The surface that this antibody Fv covers on a glycosyltransferase family 2 protein from Megasphaera is made of helices and adjoining loops, with charged side chains lying among hydrophobic ones.

Target: MNSIELSVITPAYNAGKTIGCCLDSLLQSVQQAPVESICVDDGSKDDTWDILQSYSKKYDCLRVFHKENGGVGSARSLGLSQANGNYVA

Starting design: VH: QVQLQQPGAELVRPGASVKLSCKASGYTFTDSYMNWFKQRPDQGLEWIGRIYIIIDYIHYNQKFKDKAILTVDRSSSTAYMQLSSLTSEDSAVYYCTRTNPSSETAYAFDYWGQGTSVTVSS VL: DVVMTQTPLSLPVSLGDQASISCRSSQTLLDSDGNNELHWYLQKPGQSPKLLIYKASNRFSGVPDRFSGSGSGTDFTLKISRVEAEDLGVYFCSQDLGREATFGGGTKLEIK

Predicted starting complex, target first:
């Protein structure tokens, strides 16, 4: 039986300005529940991917992925394919 | 009121190391990056790198990655830059300055320290 | 690397004159949010730089309304409508698109 109930999928593109604030809020919530957070970097040209990797080293509940830019739908599809939760949001 | 306090001067010998400090006050230290700059009269302002304080994410200018080491002490709200293997080319004024990417100023350097003058001489 | 080119290198003025400083980047500074990540600083003699204008046209807190910024993409201008003695110093433009920051070489505003 899967111990993760919910996978929260967050696509990111050139989000270096905001991803820290977003993750700080989300990961506080995730640490209190059987939830995984999945962030997909959609080929950012700023330091979004490097920030995501740093967060994933600090937070076991966060999994991060990187792909060539293909738009929000393709980033969500990759996140969905990696999700381990019983439900997805 | 945001303040970044730096010592005024450091005199060091060639080949030695120096650790420069930048003490922050007037804001939440962990919500920002601390950036470091080198300024020589004949070369303008060179960005050395920055540290995103809450997670210790560091981005170095490739030119300085073997020269500078950025660290923080969160308990004292102090950022540090260690410069190693000093030569006369390292004589400069070094500034710390902050960015808060989630604020309206984004990647602008909104507040600066007064600078530390490093002199490397034998 | 993004190269920032400022003109002129020196701008002699009389007090009360209008001043105009140009900054050109080797790449567009328009980010995905539609903001131009071009910023202006003033460094007075013996002091650290101070932020004047962020995102091409927004005055930072405490900056007088005689300072204005304009431009988009690769070409940007800082204007001072009436130069005062406290405005003298070296003006820098900078860029940072969330990777590495670069500065222009500076424009010295001085009394002629």

All structures and binding changes here are computed, and none has been tested experimentally. H: and L: mark the antibody's heavy and light chains, and target residues have no prefix. Numbering is sequential along each chain.

## Step 1: H:Tyr57Lys/H:Pro101Arg/L:Glu37Met

H:Tyr57 rests against Asp47, Asp50 and Ile51, while H:Pro101 touches Lys17 and L:Glu37 forms a salt bridge with it. Which way, if any, do these substitutions move predicted binding?

Sharply downward, and no reliable pose emerges. Adding positive charge near Lys17 while removing an acid may contribute.

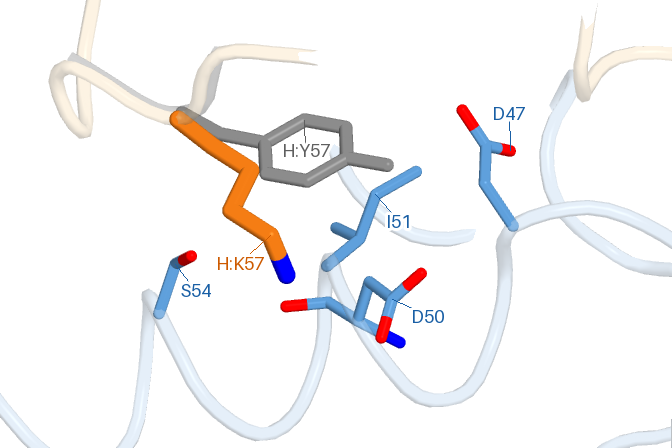
H:Tyr57Lys overlaid on the earlier pose, with the old side chain gray, the new one orange, and target residues Asp47, Asp50, Ile51 and Ser54 blue. Only one of the repeated predictions is pictured each time, with dashes for its possible hydrogen bonds; the text follows the consensus of the predictions, so the two can differ.

## Step 2: L:Arg99Tyr

L:Arg99 lies against Lys45 and Asp46. Does tyrosine retain, exceed or fall short of the starting design's modelled binding?

It falls short, leaving the placement uncertain. This acidic loop may prefer a positive partner in the starting design.

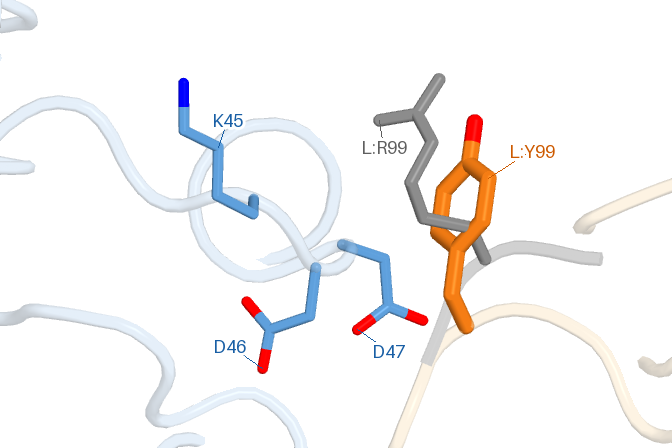
L:Arg99Tyr beside Lys45, Asp46 and Asp47.

## Step 3: H:Pro101Gly

H:Pro101 leans on Lys17. What is the expected effect of glycine here?

Neutral: binding is about the same, and the substitution is not kept. Glycine only grazes Lys17 and Cys21, suggesting that the proline ring adds little. Elsewhere, H:Asp31 comes near the like-charged Asp24.

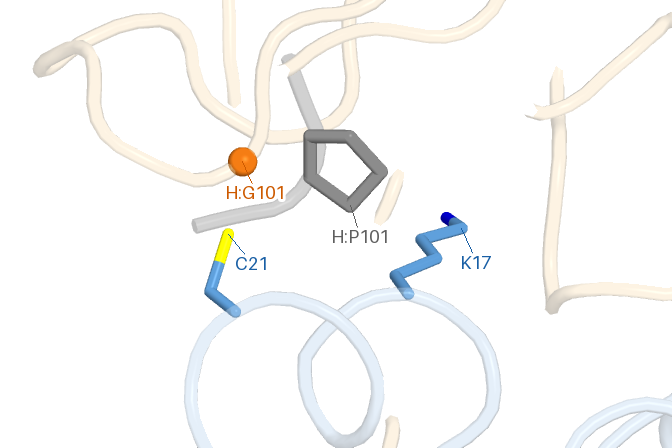
H:Pro101Gly near Lys17 and Cys21, with the old binder overlaid on the new pose.

## Step 4: H:Tyr107Gln

H:Tyr107 presses against Lys17 and hydrogen-bonds to its backbone. Where does glutamine take predicted binding?

Downward, with no dependable pose. The ring probably helps hold Lys17 at this stage.

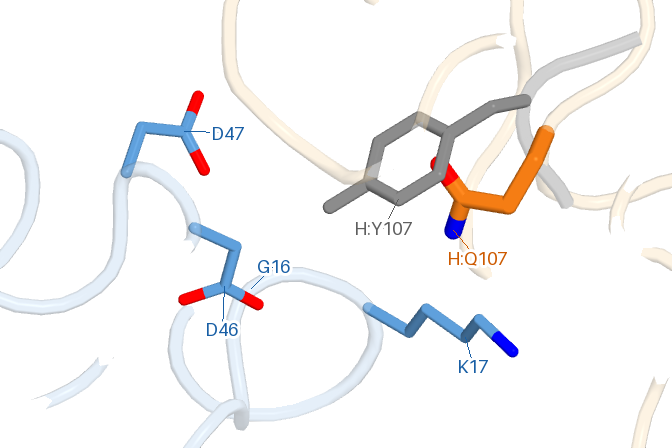
H:Tyr107Gln overlaid on the earlier pose, near Gly16, Lys17, Asp46 and Asp47.

## Step 5: H:Tyr57Phe/L:Arg99Phe

H:Tyr57 covers Asp47, Asp50 and Ile51, and L:Arg99 meets Lys45 and Asp46. How do two phenylalanines compare with the best design so far?

They fall far short in computed binding, and the pose is unresolved. Both remove polar groups beside aspartates, so either could be responsible.

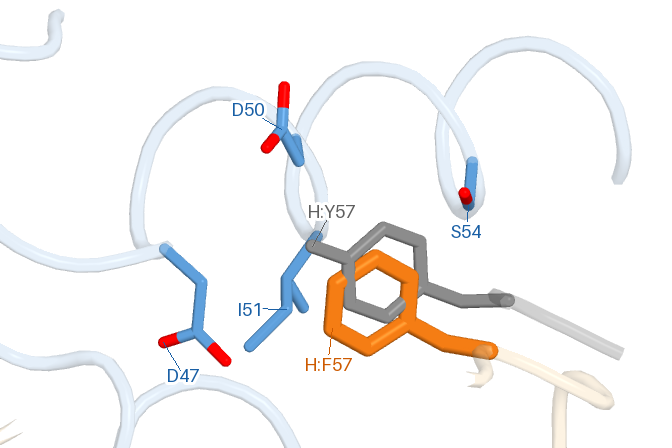
H:Tyr57Phe beside Asp47, Asp50, Ile51 and Ser54.

## Step 6: H:Ser102Leu

H:Ser102 shares a backbone-to-backbone hydrogen bond with Lys17. How does leucine affect modelled binding?

Very unfavourably, and the antibody finds no clear position. Leucine has the same backbone groups, so its bulk is the likelier problem.

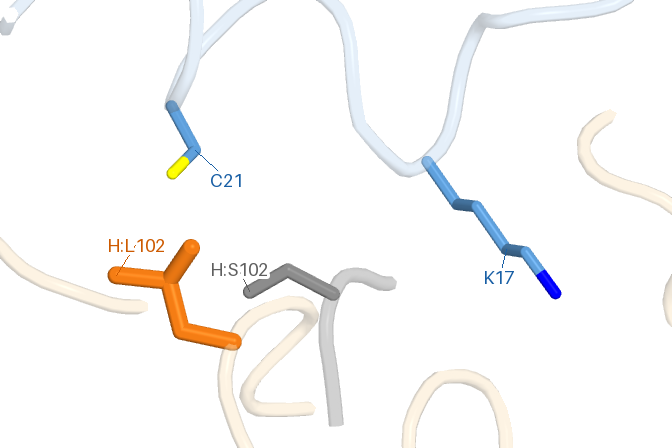
H:Ser102Leu near Lys17 and Cys21.

## Step 7: H:Ile54Glu/L:Asp33Lys/L:Glu37Pro

H:Ile54 touches Asp24, and its backbone hydrogen-bonds to Lys58. Both light-chain acids form salt bridges with Lys17. In what direction does predicted binding go?

Steeply downward, without a trustworthy pose. Removing two acids from around Lys17 and adding a lysine plausibly replaces attraction with repulsion, though no substitution is isolated.

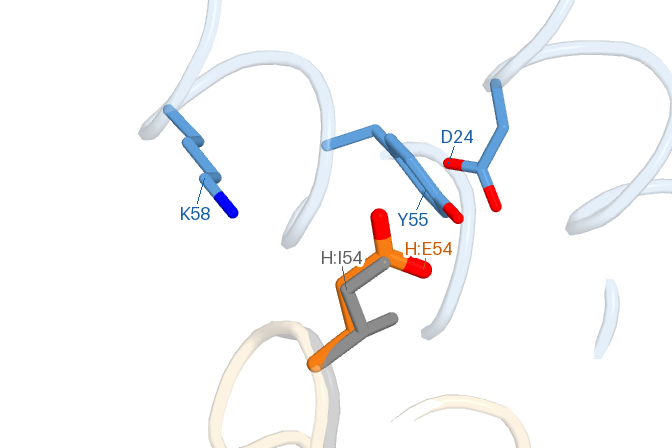
H:Ile54Glu overlaid on the earlier pose, near Asp24, Tyr55 and Lys58.

## Step 8: H:Asp31Asn/H:Ile55Val

H:Asp31 has no steady target contact, while H:Ile55 sits on Ser54 and Tyr55. Does this pair match, exceed or trail the starting design's computed binding?

It exceeds it and becomes the best design so far. H:Val55 keeps both contacts, and H:Asn31 brushes Asp24. Removing a negative charge near Asp24 may help, but valine's share cannot be separated.

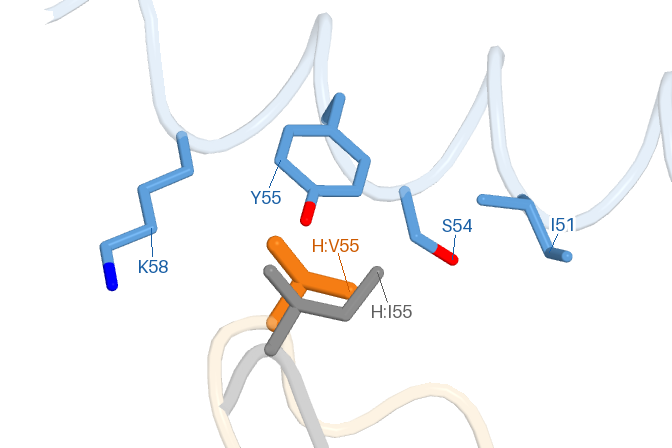
H:Ile55Val beside Ile51, Ser54, Tyr55 and Lys58.

## Step 9: L:Asp96Asn

L:Asp96 makes no consistent contact with the target. What is the predicted effect of its neutral counterpart?

Strongly unfavourable: binding suffers and the pose becomes uncertain. The contacts do not explain why.

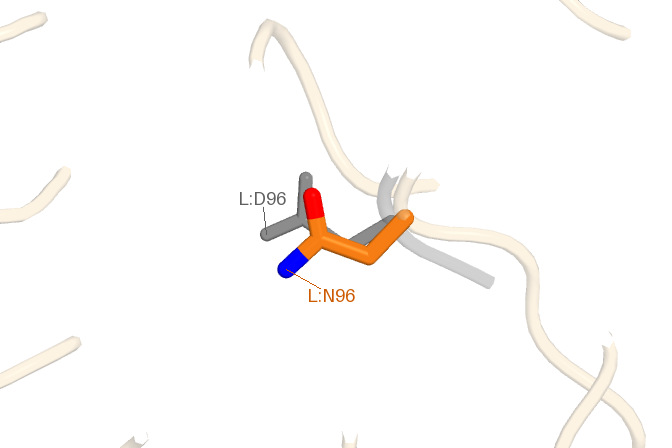
L:Asp96Asn, with no target residue close enough to draw.

## Step 10: L:Asp96Asn/L:Arg99Tyr

L:Asp96 lacks a steady partner, and L:Arg99 touches Asp46. Which way does changing both shift expected binding?

Far downward, with no settled pose. This agrees with the separate results in steps 2 and 9.

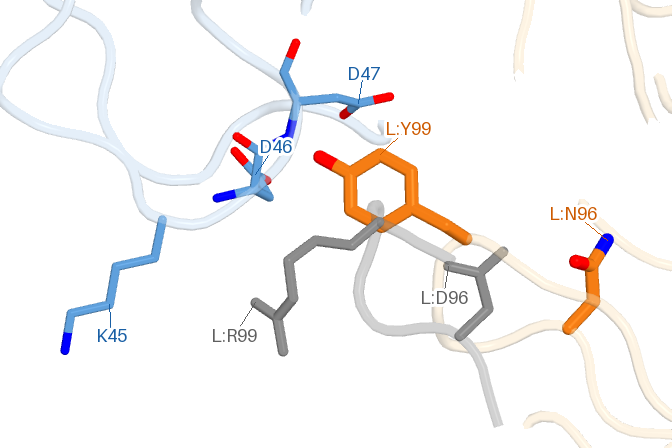
L:Asp96Asn/L:Arg99Tyr shown with Lys45, Asp46 and Asp47.

## Step 11: H:Tyr52Phe/L:Glu37Gln

H:Tyr52 contacts Gly20, Ile51 and Tyr55, and L:Glu37 pairs with Lys17. Is modelled binding retained, raised or reduced?

Reduced. H:Phe52 loses Ile51, L:Gln37 scarcely reaches Lys17, and H:Ala106 no longer touches that lysine. Either the lost packing or the lost salt bridge could account for this.

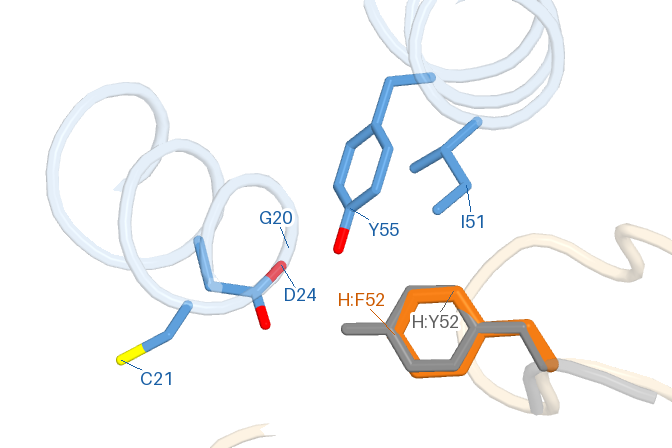
H:Tyr52Phe among Gly20, Cys21, Asp24, Ile51 and Tyr55.

## Step 12: L:Asp33Pro/L:Glu37Asp

Both original acids form salt bridges with Lys17. What do these substitutions do to computed binding?

They weaken it. L:Asp37 keeps its bridge, but L:Pro33 has no steady contact, and Lys17 loses its bond to H:Ser102 and its packing with H:Ala106. A looser hold on this lysine is the likely cost.

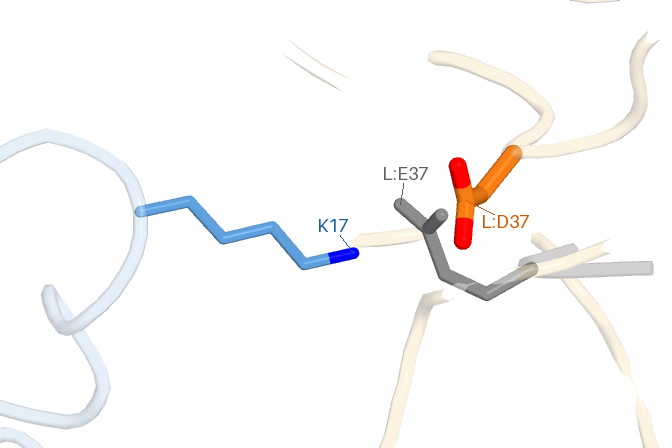
L:Glu37Asp beside Lys17.

## Step 13: H:Pro101Gly/L:Ser32Arg

H:Pro101 rests on Lys17, and L:Ser32 just reaches Asn14. In what direction, if any, does predicted binding move?

Downward. L:Arg32 lies against Tyr13 and hydrogen-bonds to its backbone, but Lys17 loses its bond to H:Ser102 and its bridge to L:Asp33. The new contacts apparently fail to repay those losses.

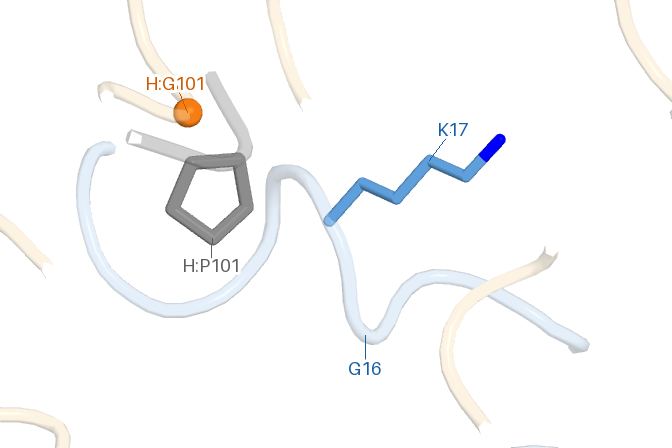
H:Pro101Gly near Gly16 and Lys17.

## Step 14: H:Ile54Glu/H:Thr99Leu/H:Pro101Gly

The H:Ile54 backbone bonds to Lys58, H:Thr99 has no steady contact, and H:Pro101 touches Lys17. Does this variant equal, exceed or fall short of the best design so far?

It exceeds it in modelled binding, and all three substitutions are carried forward. H:Glu54 keeps the backbone bond, adds a salt bridge to Lys58 and a hydrogen bond to Tyr59, and lies against Tyr55 and the like-charged Asp24. H:Leu99 meets Lys17, while H:Gly101 skims Cys21.

H:Tyr33 and H:Tyr52 gain bonds to the target backbone, whereas H:Ser102, H:Ala106 and H:Tyr107 each lose a contact. The interface seems to resettle, and no single substitution can claim the gain.

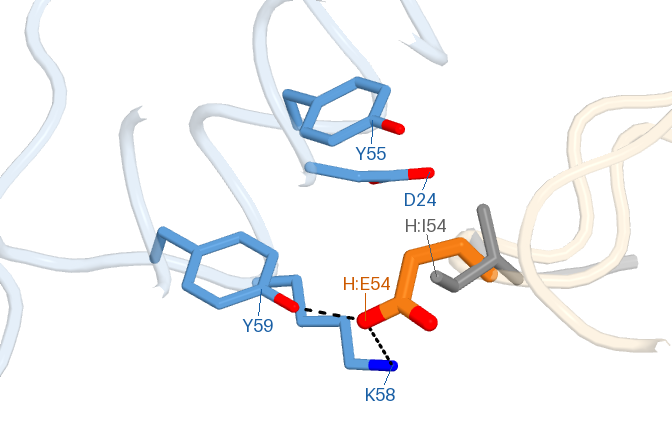
H:Ile54Glu among Asp24, Tyr55, Lys58 and Tyr59.

## Step 15: L:Asp96Asn

L:Asp96 now touches Lys17 and bonds to it through its own backbone. What is the expected effect of asparagine in this setting?

Favourable: binding improves, and the substitution is kept. The backbone bond persists, and H:Asn31 gains a hydrogen bond to Asp24. Asp47 trades its contacts with H:His59 for a salt bridge to H:Arg50, although that arginine also nears Lys17. The contrast with step 9 suggests that step 14 has changed this position's surroundings.

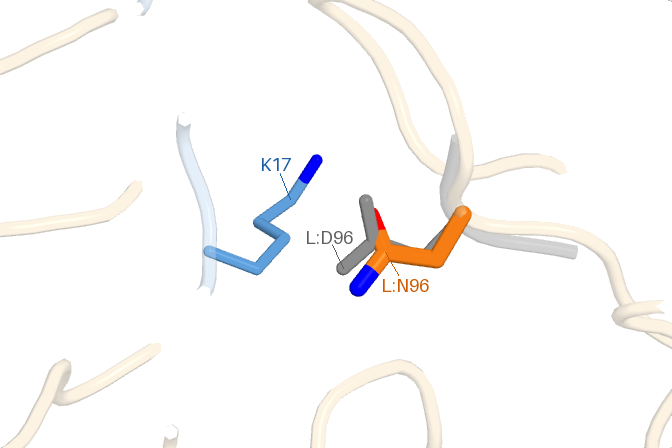
L:Asp96Asn beside Lys17.

## Step 16: H:Tyr57Leu

H:Tyr57 covers Asp47, Asp50 and Ile51, and now hydrogen-bonds to Asp47. Which way does leucine move computed binding?

Sharply downward. Leucine keeps Asp50 and Ile51 but loses Asp47, and packing around Asp24 thins. H:Tyr33 and H:His59 pick up Asp47, yet apparently cannot replace tyrosine's reach and hydroxyl.

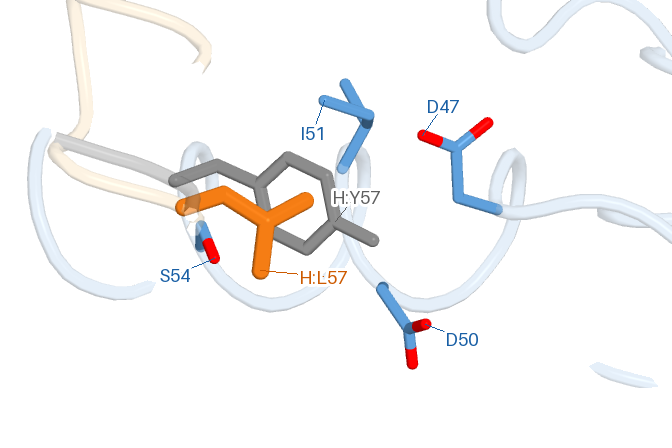
H:Tyr57Leu beside Asp47, Asp50, Ile51 and Ser54.

## Step 17: H:Tyr33Phe/L:Arg99Tyr

H:Tyr33 bonds to the Gly16 backbone and touches Lys17. L:Arg99 lies along Asp46 and Asp47, bonds to the Asp46 backbone and forms a salt bridge with Asp50. Is predicted binding retained, exceeded or diminished?

Roughly retained, and the pair is not adopted. H:Phe33 loses the hydrogen bond but contacts Lys17 and Ile51. L:Tyr99 preserves the loop contacts and hydrogen-bonds to Asp50, which may be why it is tolerated here, unlike in step 2.

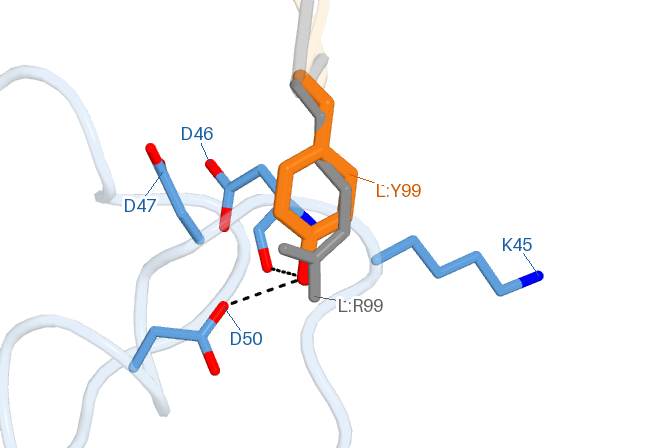
L:Arg99Tyr beside Lys45, Asp46, Asp47 and Asp50.

## Step 18: H:Tyr107Gln/L:Arg99Tyr

H:Tyr107 bonds to the Asn14 backbone and touches Lys17, while L:Arg99 engages Asp46, Asp47 and Asp50. What is the modelled effect of replacing both?

Neutral: binding is about unchanged, and neither substitution is kept. H:Gln107 loses the Asn14 bond but still meets Lys17, and L:Tyr99 behaves as in step 17. The lysine's newer partners may make the H:Tyr107 ring less necessary than in step 4.

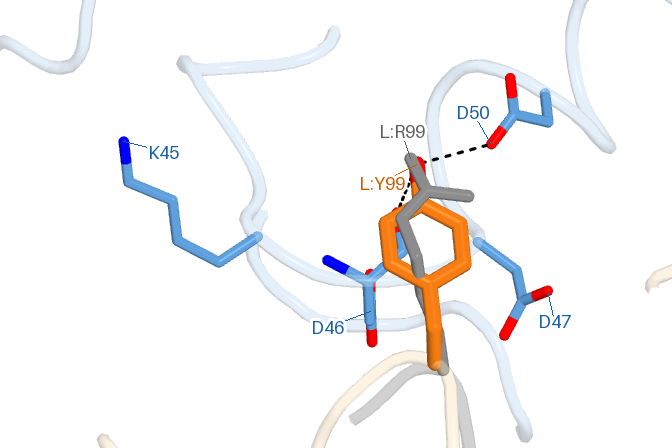
L:Arg99Tyr near Lys45, Asp46, Asp47 and Asp50.

## What this target wants

The best design overall comes from step 15 and is predicted to bind far better than the start, with a confidently modelled interface. It carries H:Asp31Asn/H:Ile54Glu/H:Ile55Val/H:Thr99Leu/H:Pro101Gly/L:Asp96Asn.

Final design: VH: QVQLQQPGAELVRPGASVKLSCKASGYTFTNSYMNWFKQRPDQGLEWIGRIYIEVDYIHYNQKFKDKAILTVDRSSSTAYMQLSSLTSEDSAVYYCTRLNGSSETAYAFDYWGQGTSVTVSS VL: DVVMTQTPLSLPVSLGDQASISCRSSQTLLDSDGNNELHWYLQKPGQSPKLLIYKASNRFSGVPDRFSGSGSGTDFTLKISRVEAEDLGVYFCSQNLGREATFGGGTKLEIK

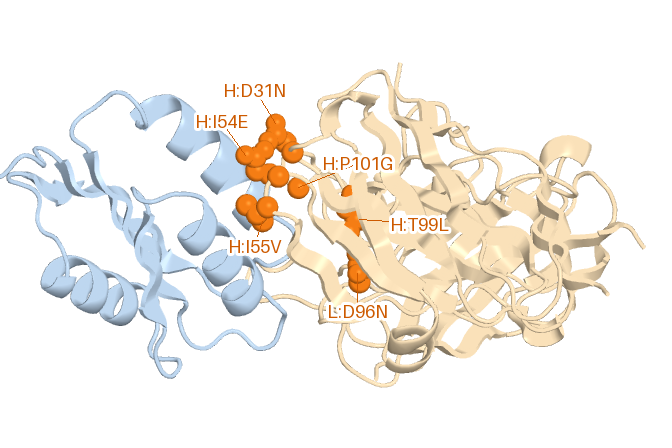
The whole final complex, with the target pale blue, the binder pale orange, and side chains that differ from the start as orange spheres.

The predictions favour surrounding Lys17, here with aromatic and aliphatic packing from H:Tyr33, H:Leu99 and H:Tyr107, plus backbone hydrogen bonds from L:Asn96 and L:Gly98. Along the helices, they favour a combination of neutral H:Asn31 at Asp24, acidic H:Glu54 at Lys58, and H:Tyr52 and H:Val55 against Tyr55. The acidic patch of Asp46, Asp47 and Asp50 suits hydrogen-bond donors and positive charge, supplied by H:Tyr57, H:Arg50 and L:Arg99, with tyrosine tolerated at the last position in the final setting.

They argue against replacing H:Tyr57 and, at least in the earlier designs, against adding bulk at H:Ser102 or stripping Lys17 of its acidic partners. These preferences depend on context, so a substitution rejected in one design can deserve another look once the neighbouring contacts change.